# Side-chain changes in a nanobody designed against a DUF6291 domain-containing protein

The starting design is a nanobody (VHH) that sits across helices and loops of a DUF6291 domain-containing protein from Eubacteriales. All structures and effects described here come from computational prediction, not measurement, and real binding may differ.

Target sequence: MAQKKSFLVYFDNYPMVQALPLEQRGLLLTALFEYGMAAGEPDSPSIPEILEAFPAMTEETRMACLFMCSNIHRDTQRWLGRQAAQERRRTGQGSGPETGERTYQARDVLAQIRQDLAHRWEVE

Starting design: QWQLVESGGGLVQAGGSLRLSCTASGFTFSLRAFGWYRQTAGNEREWVAFISFLGTPNYADSVKGRFTISRDNAKNTVYLQMNSLKPEDTAVYYCAAPTPREGDYSWGQGTPVTVSS

A model of the two together, with the target as the first chain:
Amino acid sequence: MAQKKSFLVYFDNYPMVQALPLEQRGLLLTALFEYGMAAGEPDSPSIPEILEAFPAMTEETRMACLFMCSNIHRDTQRWLGRQAAQERRRTGQGSGPETGERTYQARDVLAQIRQDLAHRWEVE
Amino acid sequence: QWQLVESGGGLVQAGGSLRLSCTASGFTFSLRAFGWYRQTAGNEREWVAFISFLGTPNYADSVKGRFTISRDNAKNTVYLQMNSLKPEDTAVYYCAAPTPREGDYSWGQGTPVTVSS
């Protein structure tokens, strides 16, 4: 089975990363890799679960991790959708009107993460 | 529901060693993180160590260099090797795993550790 081999880090994330002490950037990078390697799996951990796995993160680091993992989640879901569409064309199944039509799942995931974060950490 | 079962606690003299085990069931072990907490009478549970699902360990300052957390995915088991034990390490040790629900943890029943001077 094909597995996604990479994830994108976006330049507009850098101000959040730049604000962190260098040690916290190391924790962040490690968490991003662990999440990115697992995010395409059927029983993948949620973003809150990855945050709990790194208790040495400060709140600022946790927020950066939350936002950057949401991008990874969105990109992984888009990649999985492309893989499913390619498999349908190769096998002659899965034809029809849903070709390439994807909702903005990153927005949905981010909204759920913000709701979960507000409930859990009371970031306000 | 996830279950976590600790073992390996007991009485040991200061400077000695113990190895705690936590066996987990009811979920995909290799995709989950696990940790150890401890609690003394009258106090809140204190984080001791955590191991990420790809094996990155993290330790509280009070145990760094003395405790080692590890995992064996084939046995669904997390270990805490405790060396150079001090009387201050006396506590009930709990295995814990974050659940998919925010702020929620699955906890073991605890295994008592007593370090005598």
């Amino acid at each position: 089975m094909a597995q996604k081999k990479s994830f994108l880090v976006y330049f507009d994330n850098y101000p959040m990363v730049q604000a962190l002490p260098l040690e916290q950037r190391g924790l962040l990078l490690t968490a991003l890799f662990e999440y990115g390697m697992a995010a395409g799996e059927p029983d993948s951990p949620s973003i809150p679960e990855i945050l709990e796995a790194f208790p040495a993160m400060t709140e600022e680091t946790r927020m950066a991790c939350l936002f950057m993992c949401s991008n990874i989640h969105r990109d992984t879901q888009r990649w999985l959708g492309r893989q499913a569409a390619q498999e349908r064309r190769r096998t002659g199944q899965g034809s029809g009107p849903e070709t390439g039509e994807r909702t903005y799942q990153a927005r949905d995931v981010l909204a759920q993460i913000r709701q979960d974060l507000a409930h859990r950490w009371e970031v306000e | 529901q996830w279950q976590l079962v600790e073992s390996g606690g007991g009485l040991v003299q200061a400077g000695g060693s113990l190895r705690l085990s936590c066996t987990a069931s009811g979920f995909t072990f290799s995709l989950r993180a696990f940790g150890w907490y401890r609690q003394t009478a009258g106090n809140e549970r204190e984080w001791v160590a955590f191991i990420s699902f790809l094996g990155t360990p993290n330790y509280a300052d009070s145990v760094k260099g003395r405790f080692t957390i590890s995992r064996d995915n084939a046995k669904n088991t997390v270990y805490l090797q405790m060396n150079s034990l001090k009387p201050e390490d006396t506590a009930v040790y709990y295995c814990a795993a974050p659940t998919p629900r925010e702020g929620d943890y699955s906890w073991g029943q605890g295994t008592p550790v007593t370090v005598s001077s």

Residues are numbered sequentially along each chain, not by an antibody scheme. In CDR1, Thr28 and Leu31 meet target Asp43, and Arg32 forms salt bridges with target Asp43 and Glu49. In CDR2, Ser52, Thr56 and the backbone of Leu54 hydrogen-bond to target Glu34. Binder Ala33, Trp47 and Phe50 together cover target Ala53 and Pro55, while CDR3 reaches target Pro48 and Glu52.

(1) The change p.Pro100Lys replaces a CDR3 proline that only grazes target Ser46 and Glu49. Assessed with p.Pro100Lys, the binder is predicted to perform like the running best, here the starting design, which is retained. The lysine forms a salt bridge with target Glu49 and a hydrogen bond to the backbone of target Ser44. These gains may be offset by the cost of exchanging a rigid residue for a flexible one.

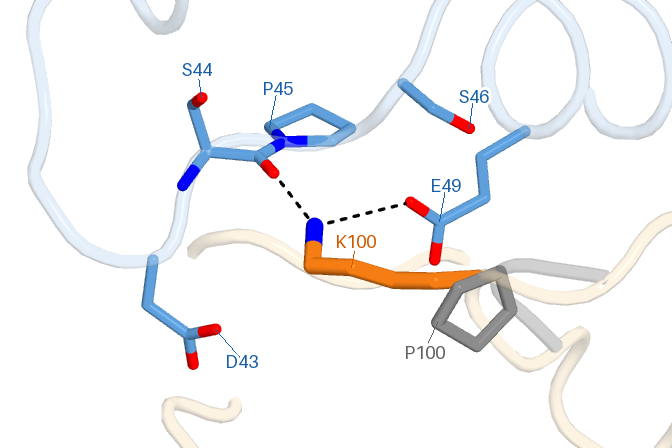
Close-up of p.Pro100Lys, with the old side chain in gray, the new one in orange and target residues, including Ser44, Ser46 and Glu49, in blue. These views use one predicted model apiece and draw its polar contacts as dashes; a bond that most other predictions lack is treated as absent in the text.

(2) The variant p.Leu31Ile/p.Pro98Ala alters a CDR1 leucine resting on target Asp43 and a CDR3 proline resting on target Glu52. On this prediction, the pair would make binding much weaker. No reliable pose emerges. Branching near the backbone at position 31 or loss of the ring at position 98 could disturb a loop, but the two effects cannot be separated.

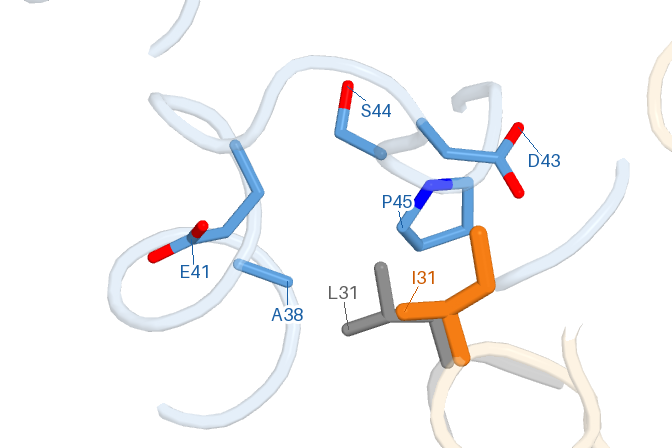
The p.Leu31Ile change near target Ala38, Glu41 and Asp43, with the variant laid onto the earlier design's pose.

(3) In p.Asp104Ser, serine replaces a CDR3 aspartate that has no consistent contact with the target. Carrying this change, the binder is expected to attach with about equal firmness, and the running best stands. The serine also finds no steady partner, and binder Leu31 loses its packing on target Asp43. Position 104 appears to contribute little with either side chain.

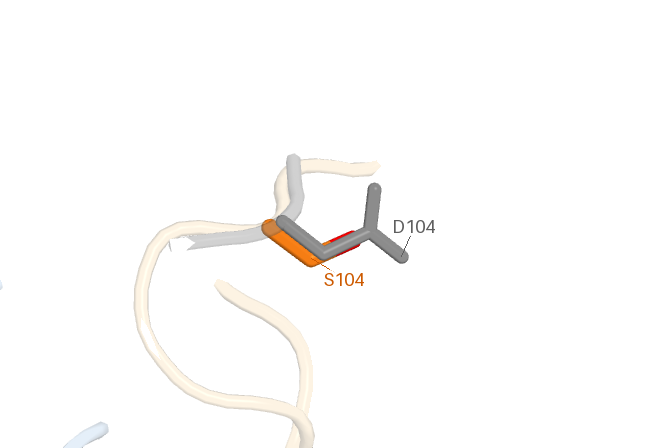
The p.Asp104Ser change, with no target residue close enough to be drawn.

(4) The change p.Thr99His puts an imidazole ring in place of a CDR3 threonine that lightly touches target Glu49. The predicted binding outlook is strongly negative. The binder cannot be placed with confidence, and so slight an original contact does not explain the loss. Threonine may support the shape of CDR3, or histidine may be too large for the site.

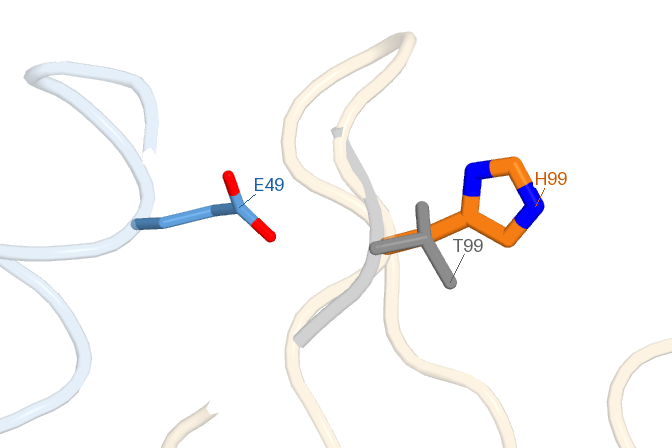
The p.Thr99His change beside target Glu49.

(5) With p.Leu54Val, a shorter side chain replaces the CDR2 leucine that lies against target Glu34 and Met37 and hydrogen-bonds to that glutamate through its own backbone. The p.Leu54Val form of the binder is predicted to grip the target less tightly. Its pose is uncertain. Valine may lack the reach to cover the methionine, and its branching could strain the loop.

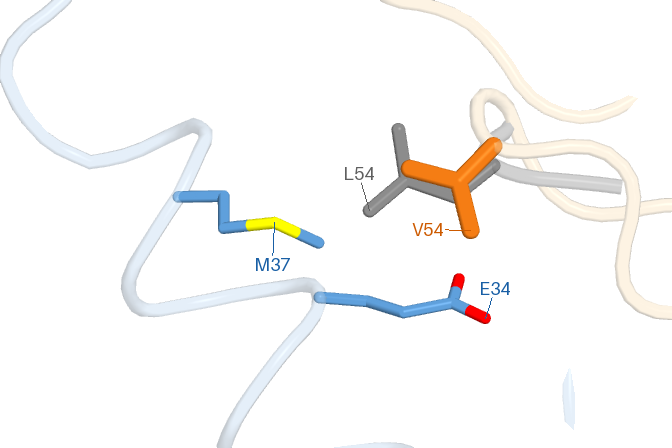
The p.Leu54Val change with target Glu34 and Met37.

(6) The variant p.Tyr105Asn exchanges a CDR3 tyrosine that both hydrogen-bonds to and packs against target Glu52. Here the change sharply lowers predicted binding. No dependable binding arrangement is found. Asparagine can still donate hydrogen bonds, so the loss plausibly reflects its shorter reach or the missing aromatic surface.

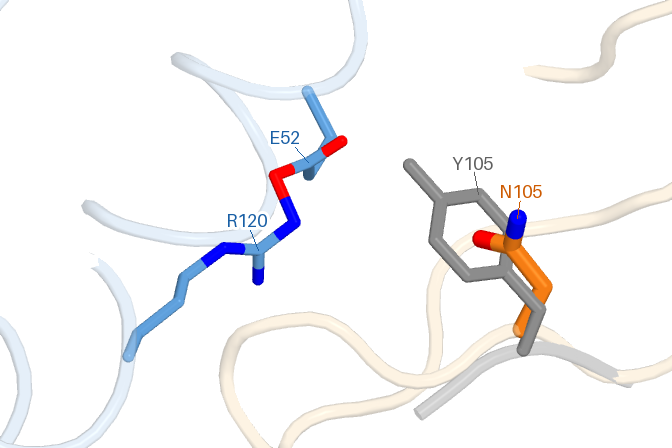
The p.Tyr105Asn change with target Glu52 and Arg120, the variant superposed on the earlier design's pose.

(7) The change p.Asn58Gln adds one methylene group to a CDR2 amide that only brushes target Leu27, Ala53, Phe54 and Ala56. Assessed with this change, the binder outperforms the running best in the prediction, and Gln58 is carried forward. The glutamine hydrogen-bonds to the backbone of target Ala53 and Ala56 and lies along target Phe54, Pro55 and Ala56. The extra length probably brings the same polar group within reach of the target loop's main chain.

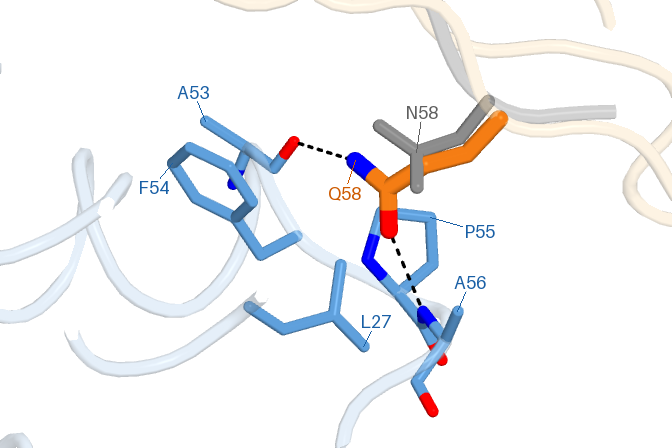
The p.Asn58Gln change among target Leu27, Ala53, Phe54, Pro55 and Ala56.

(8) The variant p.Arg101Lys/p.Gly103Asn alters two CDR3 residues, neither in sustained contact with the target. On this prediction, the pair would make binding little different, and neither change is kept. Lys101 preserves the positive charge and gains no steady contact, while Asn103 just reaches target Glu52. The result is consistent with both lying at the margin of the interface.

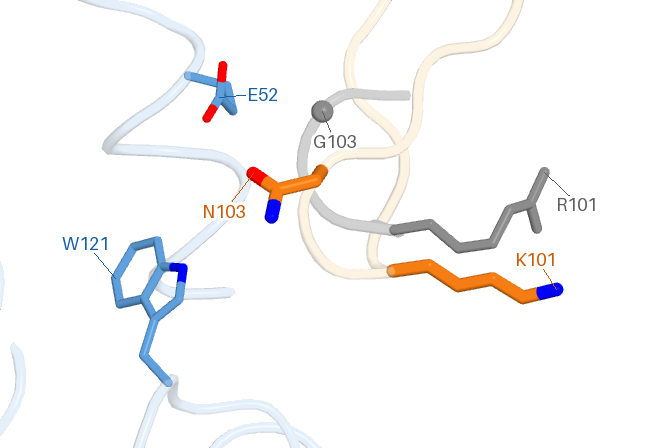
The p.Arg101Lys/p.Gly103Asn changes with target Glu52 and Trp121.

(9) In p.Tyr105Phe, the ring lying on target Glu52 stays, and the hydroxyl that can hydrogen-bond to it is removed. Carrying this change, the binder is expected to attach more firmly, and it becomes the running best. Phe105 still packs against the glutamate without the hydrogen bond, and binder Gln58 gains packing on target Leu27. Together with the asparagine variant, this suggests that the ring is what matters. The hydroxyl's bond may not repay the cost of displacing water from a carboxylate.

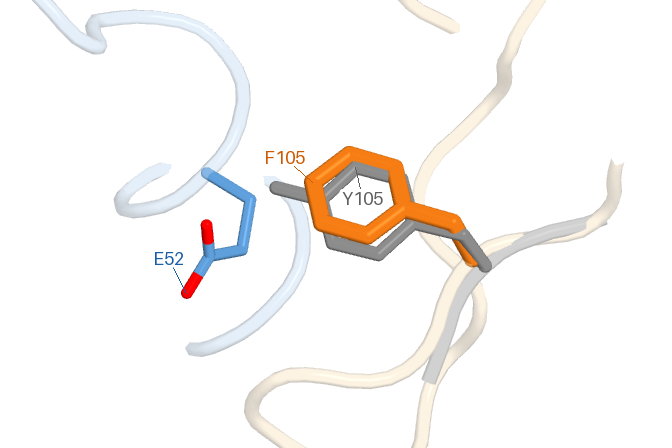
The p.Tyr105Phe change beside target Glu52, with the old binder laid onto the new pose.

(10) The change p.Gly103Lys adds a long, positive side chain at a CDR3 glycine that now skims target Glu52. The computed binding outlook is negative. The lysine makes no lasting contact and the pose shifts, so that target Glu49 loses its salt bridge with binder Arg32 and its packing with binder Arg32 and Pro100. Since asparagine is tolerated here in variant 8, the likely problem is lysine's length or charge rather than a strict need for glycine.

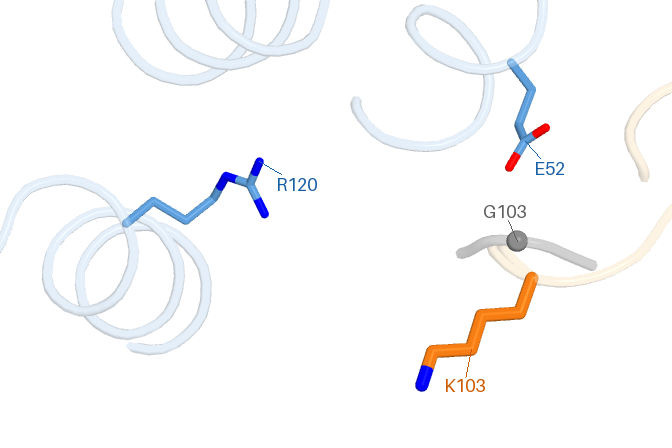
The p.Gly103Lys change with target Glu52 and Arg120.

(11) With p.Phe50Lys, a charged chain replaces the CDR2 ring that covers target Ala53 and Pro55. This form of the binder is predicted to grip the target far less tightly. It has no well-defined pose. The alanine and proline side chains offer no partner for a charge, so burying lysine against them is probably costly.

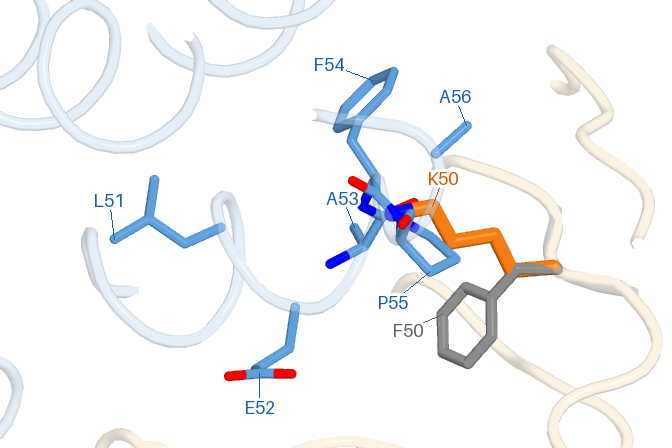
The p.Phe50Lys change near target Leu51 through Ala56, with the variant placed on the earlier design's pose.

(12) The variant p.Ser52Trp replaces a small CDR2 residue that hydrogen-bonds to target Glu34 and sits against target Phe54. Here the change greatly lowers modelled binding. Tryptophan touches target Glu34, Pro45, Glu49, Ile50, Ala53 and Phe54, but the hydrogen bond is gone. Binder Phe53 leaves target Pro45 and Ile50 for target Met37, binder Ala33 loses target Ala53, and binder Leu31 picks up target Glu41. The indole seems to win its broad contact by displacing its neighbors.

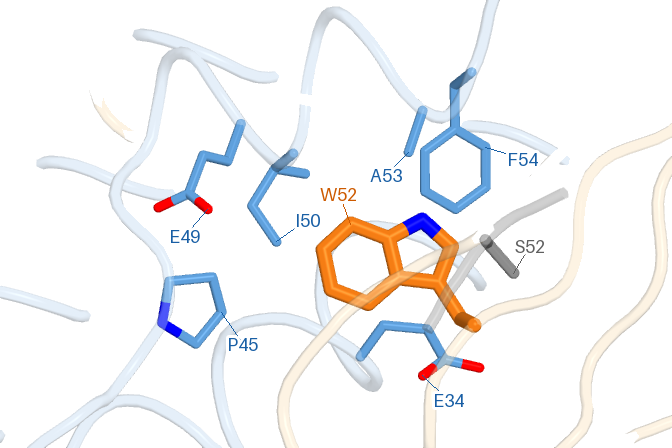
The p.Ser52Trp change among target Glu34, Pro45, Glu49, Ile50, Ala53 and Phe54.

(13) The variant p.Phe50Leu/p.Phe53His exchanges two CDR2 rings. Binder Phe50 covers target Ala53 and Pro55, while binder Phe53 lies on target Pro45, Ile50 and Ala53 and bonds through its backbone to target Glu34. Assessed with both changes, the binder is predicted to outperform the running best, and both are carried forward.

Leu50 keeps the same partners, suggesting that this site needs a nonpolar side chain but not necessarily a ring. His53 packs against target Glu34 and hydrogen-bonds to its backbone, which a phenyl ring cannot do. Binder Pro100 trades packing on target Glu49 for a backbone hydrogen bond to target Ser46. The new polar contacts may help, although neither change is tested alone.

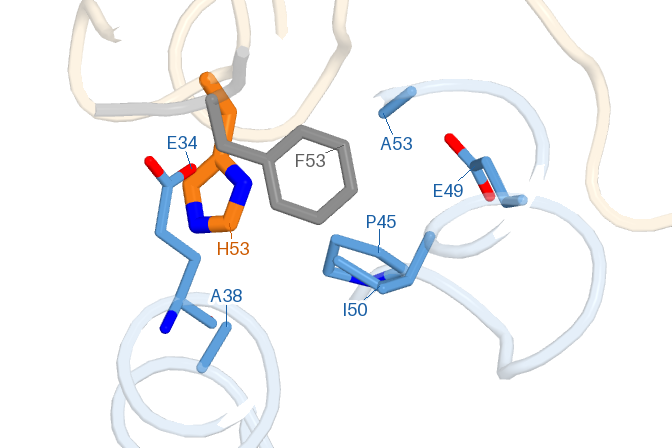
The p.Phe53His change with target residues including Glu34, Pro45, Ile50 and Ala53.

(14) The change p.Ser52Tyr substitutes a phenol for the serine that bonds to target Glu34 and touches target Phe54. On this prediction, it would make binding much weaker. The complex has no trustworthy pose. Tyrosine retains a hydroxyl but holds it much farther from the backbone and, like tryptophan, is probably too bulky here.

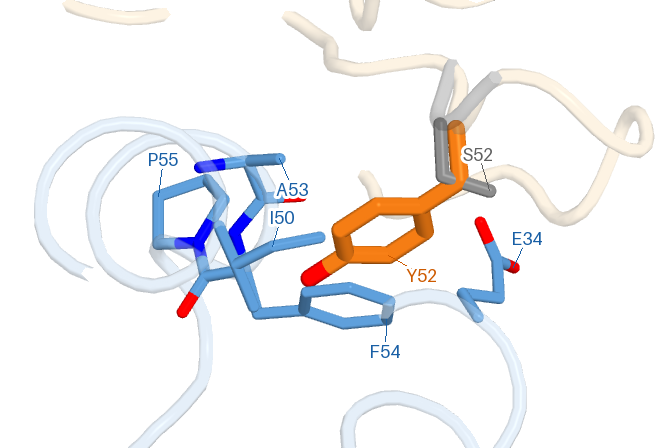
The p.Ser52Tyr change near target Glu34, Ile50 and Phe54, with the variant laid onto the earlier design's pose.

(15) The variant p.His53Phe/p.Pro100Lys replaces the histidine that engages target Glu34 and the proline whose backbone bonds to target Ser46. Carrying both changes, the binder is expected to attach less firmly. Phe53 lies on target Pro45, Glu49, Ile50 and Ala53, and its backbone bonds to target Glu34. Lys100 keeps the bond to target Ser46, packs against target Ser46 and Glu49, forms a salt bridge with the latter and bonds to the backbone of target Ser44. The neutral result for p.Pro100Lys in variant 1 points toward loss of the histidine as the cause, but that comparison uses a different background.

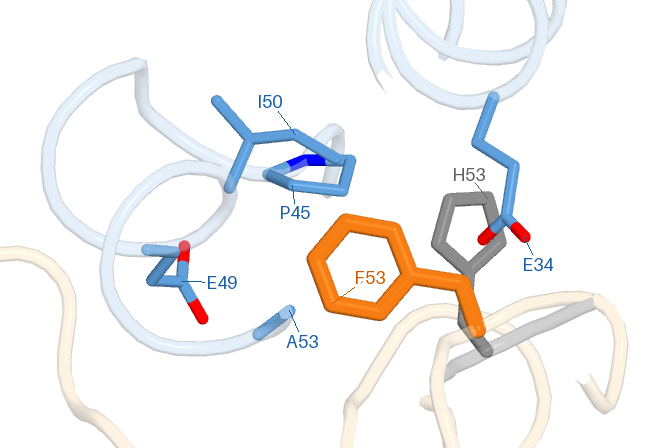
The p.His53Phe change with target Glu34, Pro45, Glu49, Ile50 and Ala53, the old binder superposed on the new pose.

(16) In p.Leu54Phe, an aromatic ring replaces the leucine lying against target Glu34 and Met37. The predicted binding outlook is negative, and leucine is retained. The phenylalanine keeps both packing partners and the backbone hydrogen bond to target Glu34, and binder Pro100 regains packing on target Glu49, so the contacts do not explain the decline. With valine also disfavored, the site may prefer leucine's particular size and shape.

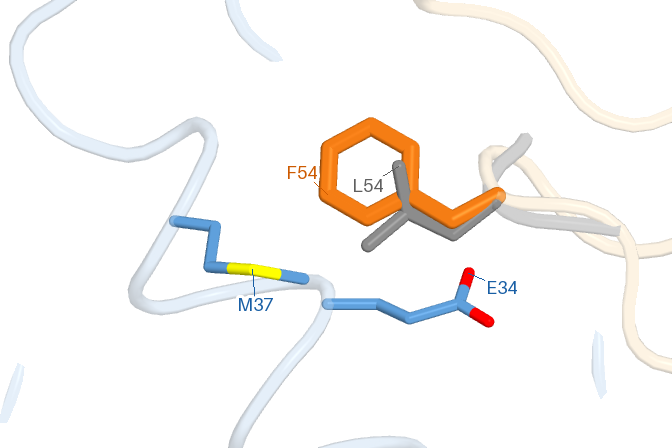
The p.Leu54Phe change beside target Glu34 and Met37, with the old binder laid onto the new pose.

The best design overall is variant 13, which differs from the start by p.Phe50Leu/p.Phe53His/p.Asn58Gln/p.Tyr105Phe. Its predicted binding is far better than that of the starting design, and its interface is modelled with confidence.

Final design: QWQLVESGGGLVQAGGSLRLSCTASGFTFSLRAFGWYRQTAGNEREWVALISHLGTPQYADSVKGRFTISRDNAKNTVYLQMNSLKPEDTAVYYCAAPTPREGDFSWGQGTPVTVSS

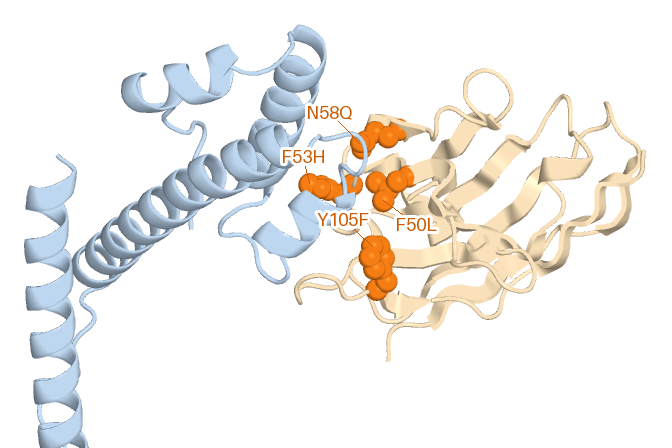
The whole final complex, with the target in pale blue, the binder in pale orange and the side chains that differ from the start as orange spheres.

Against this target, the predictions favor a CDR2 that surrounds target Glu34 with hydrogen bonds, using a small serine at position 52, histidine at 53, leucine at 54 and threonine at 56. Along target Ala53 to Ala56, they favor a nonpolar side chain at binder position 50, alongside Trp47, and a glutamine at 58 long enough to reach the target backbone. At binder position 105 they favor an aromatic ring against target Glu52, preferably without a hydroxyl. Binder Arg32, which is never varied, supplies the salt bridges to target Asp43 and Glu49.

Within the binder, the predictions disfavor large rings at 52, lysine at 50 or 103, valine or phenylalanine at 54, histidine at 99, asparagine at 105 and the pair p.Leu31Ile/p.Pro98Ala. Although the target site is acidic, no variant that adds positive charge improves predicted binding, and extra contacts alone are no assurance of a gain. What the predictions reward is modest adjustment of length and polarity at positions that already meet the target.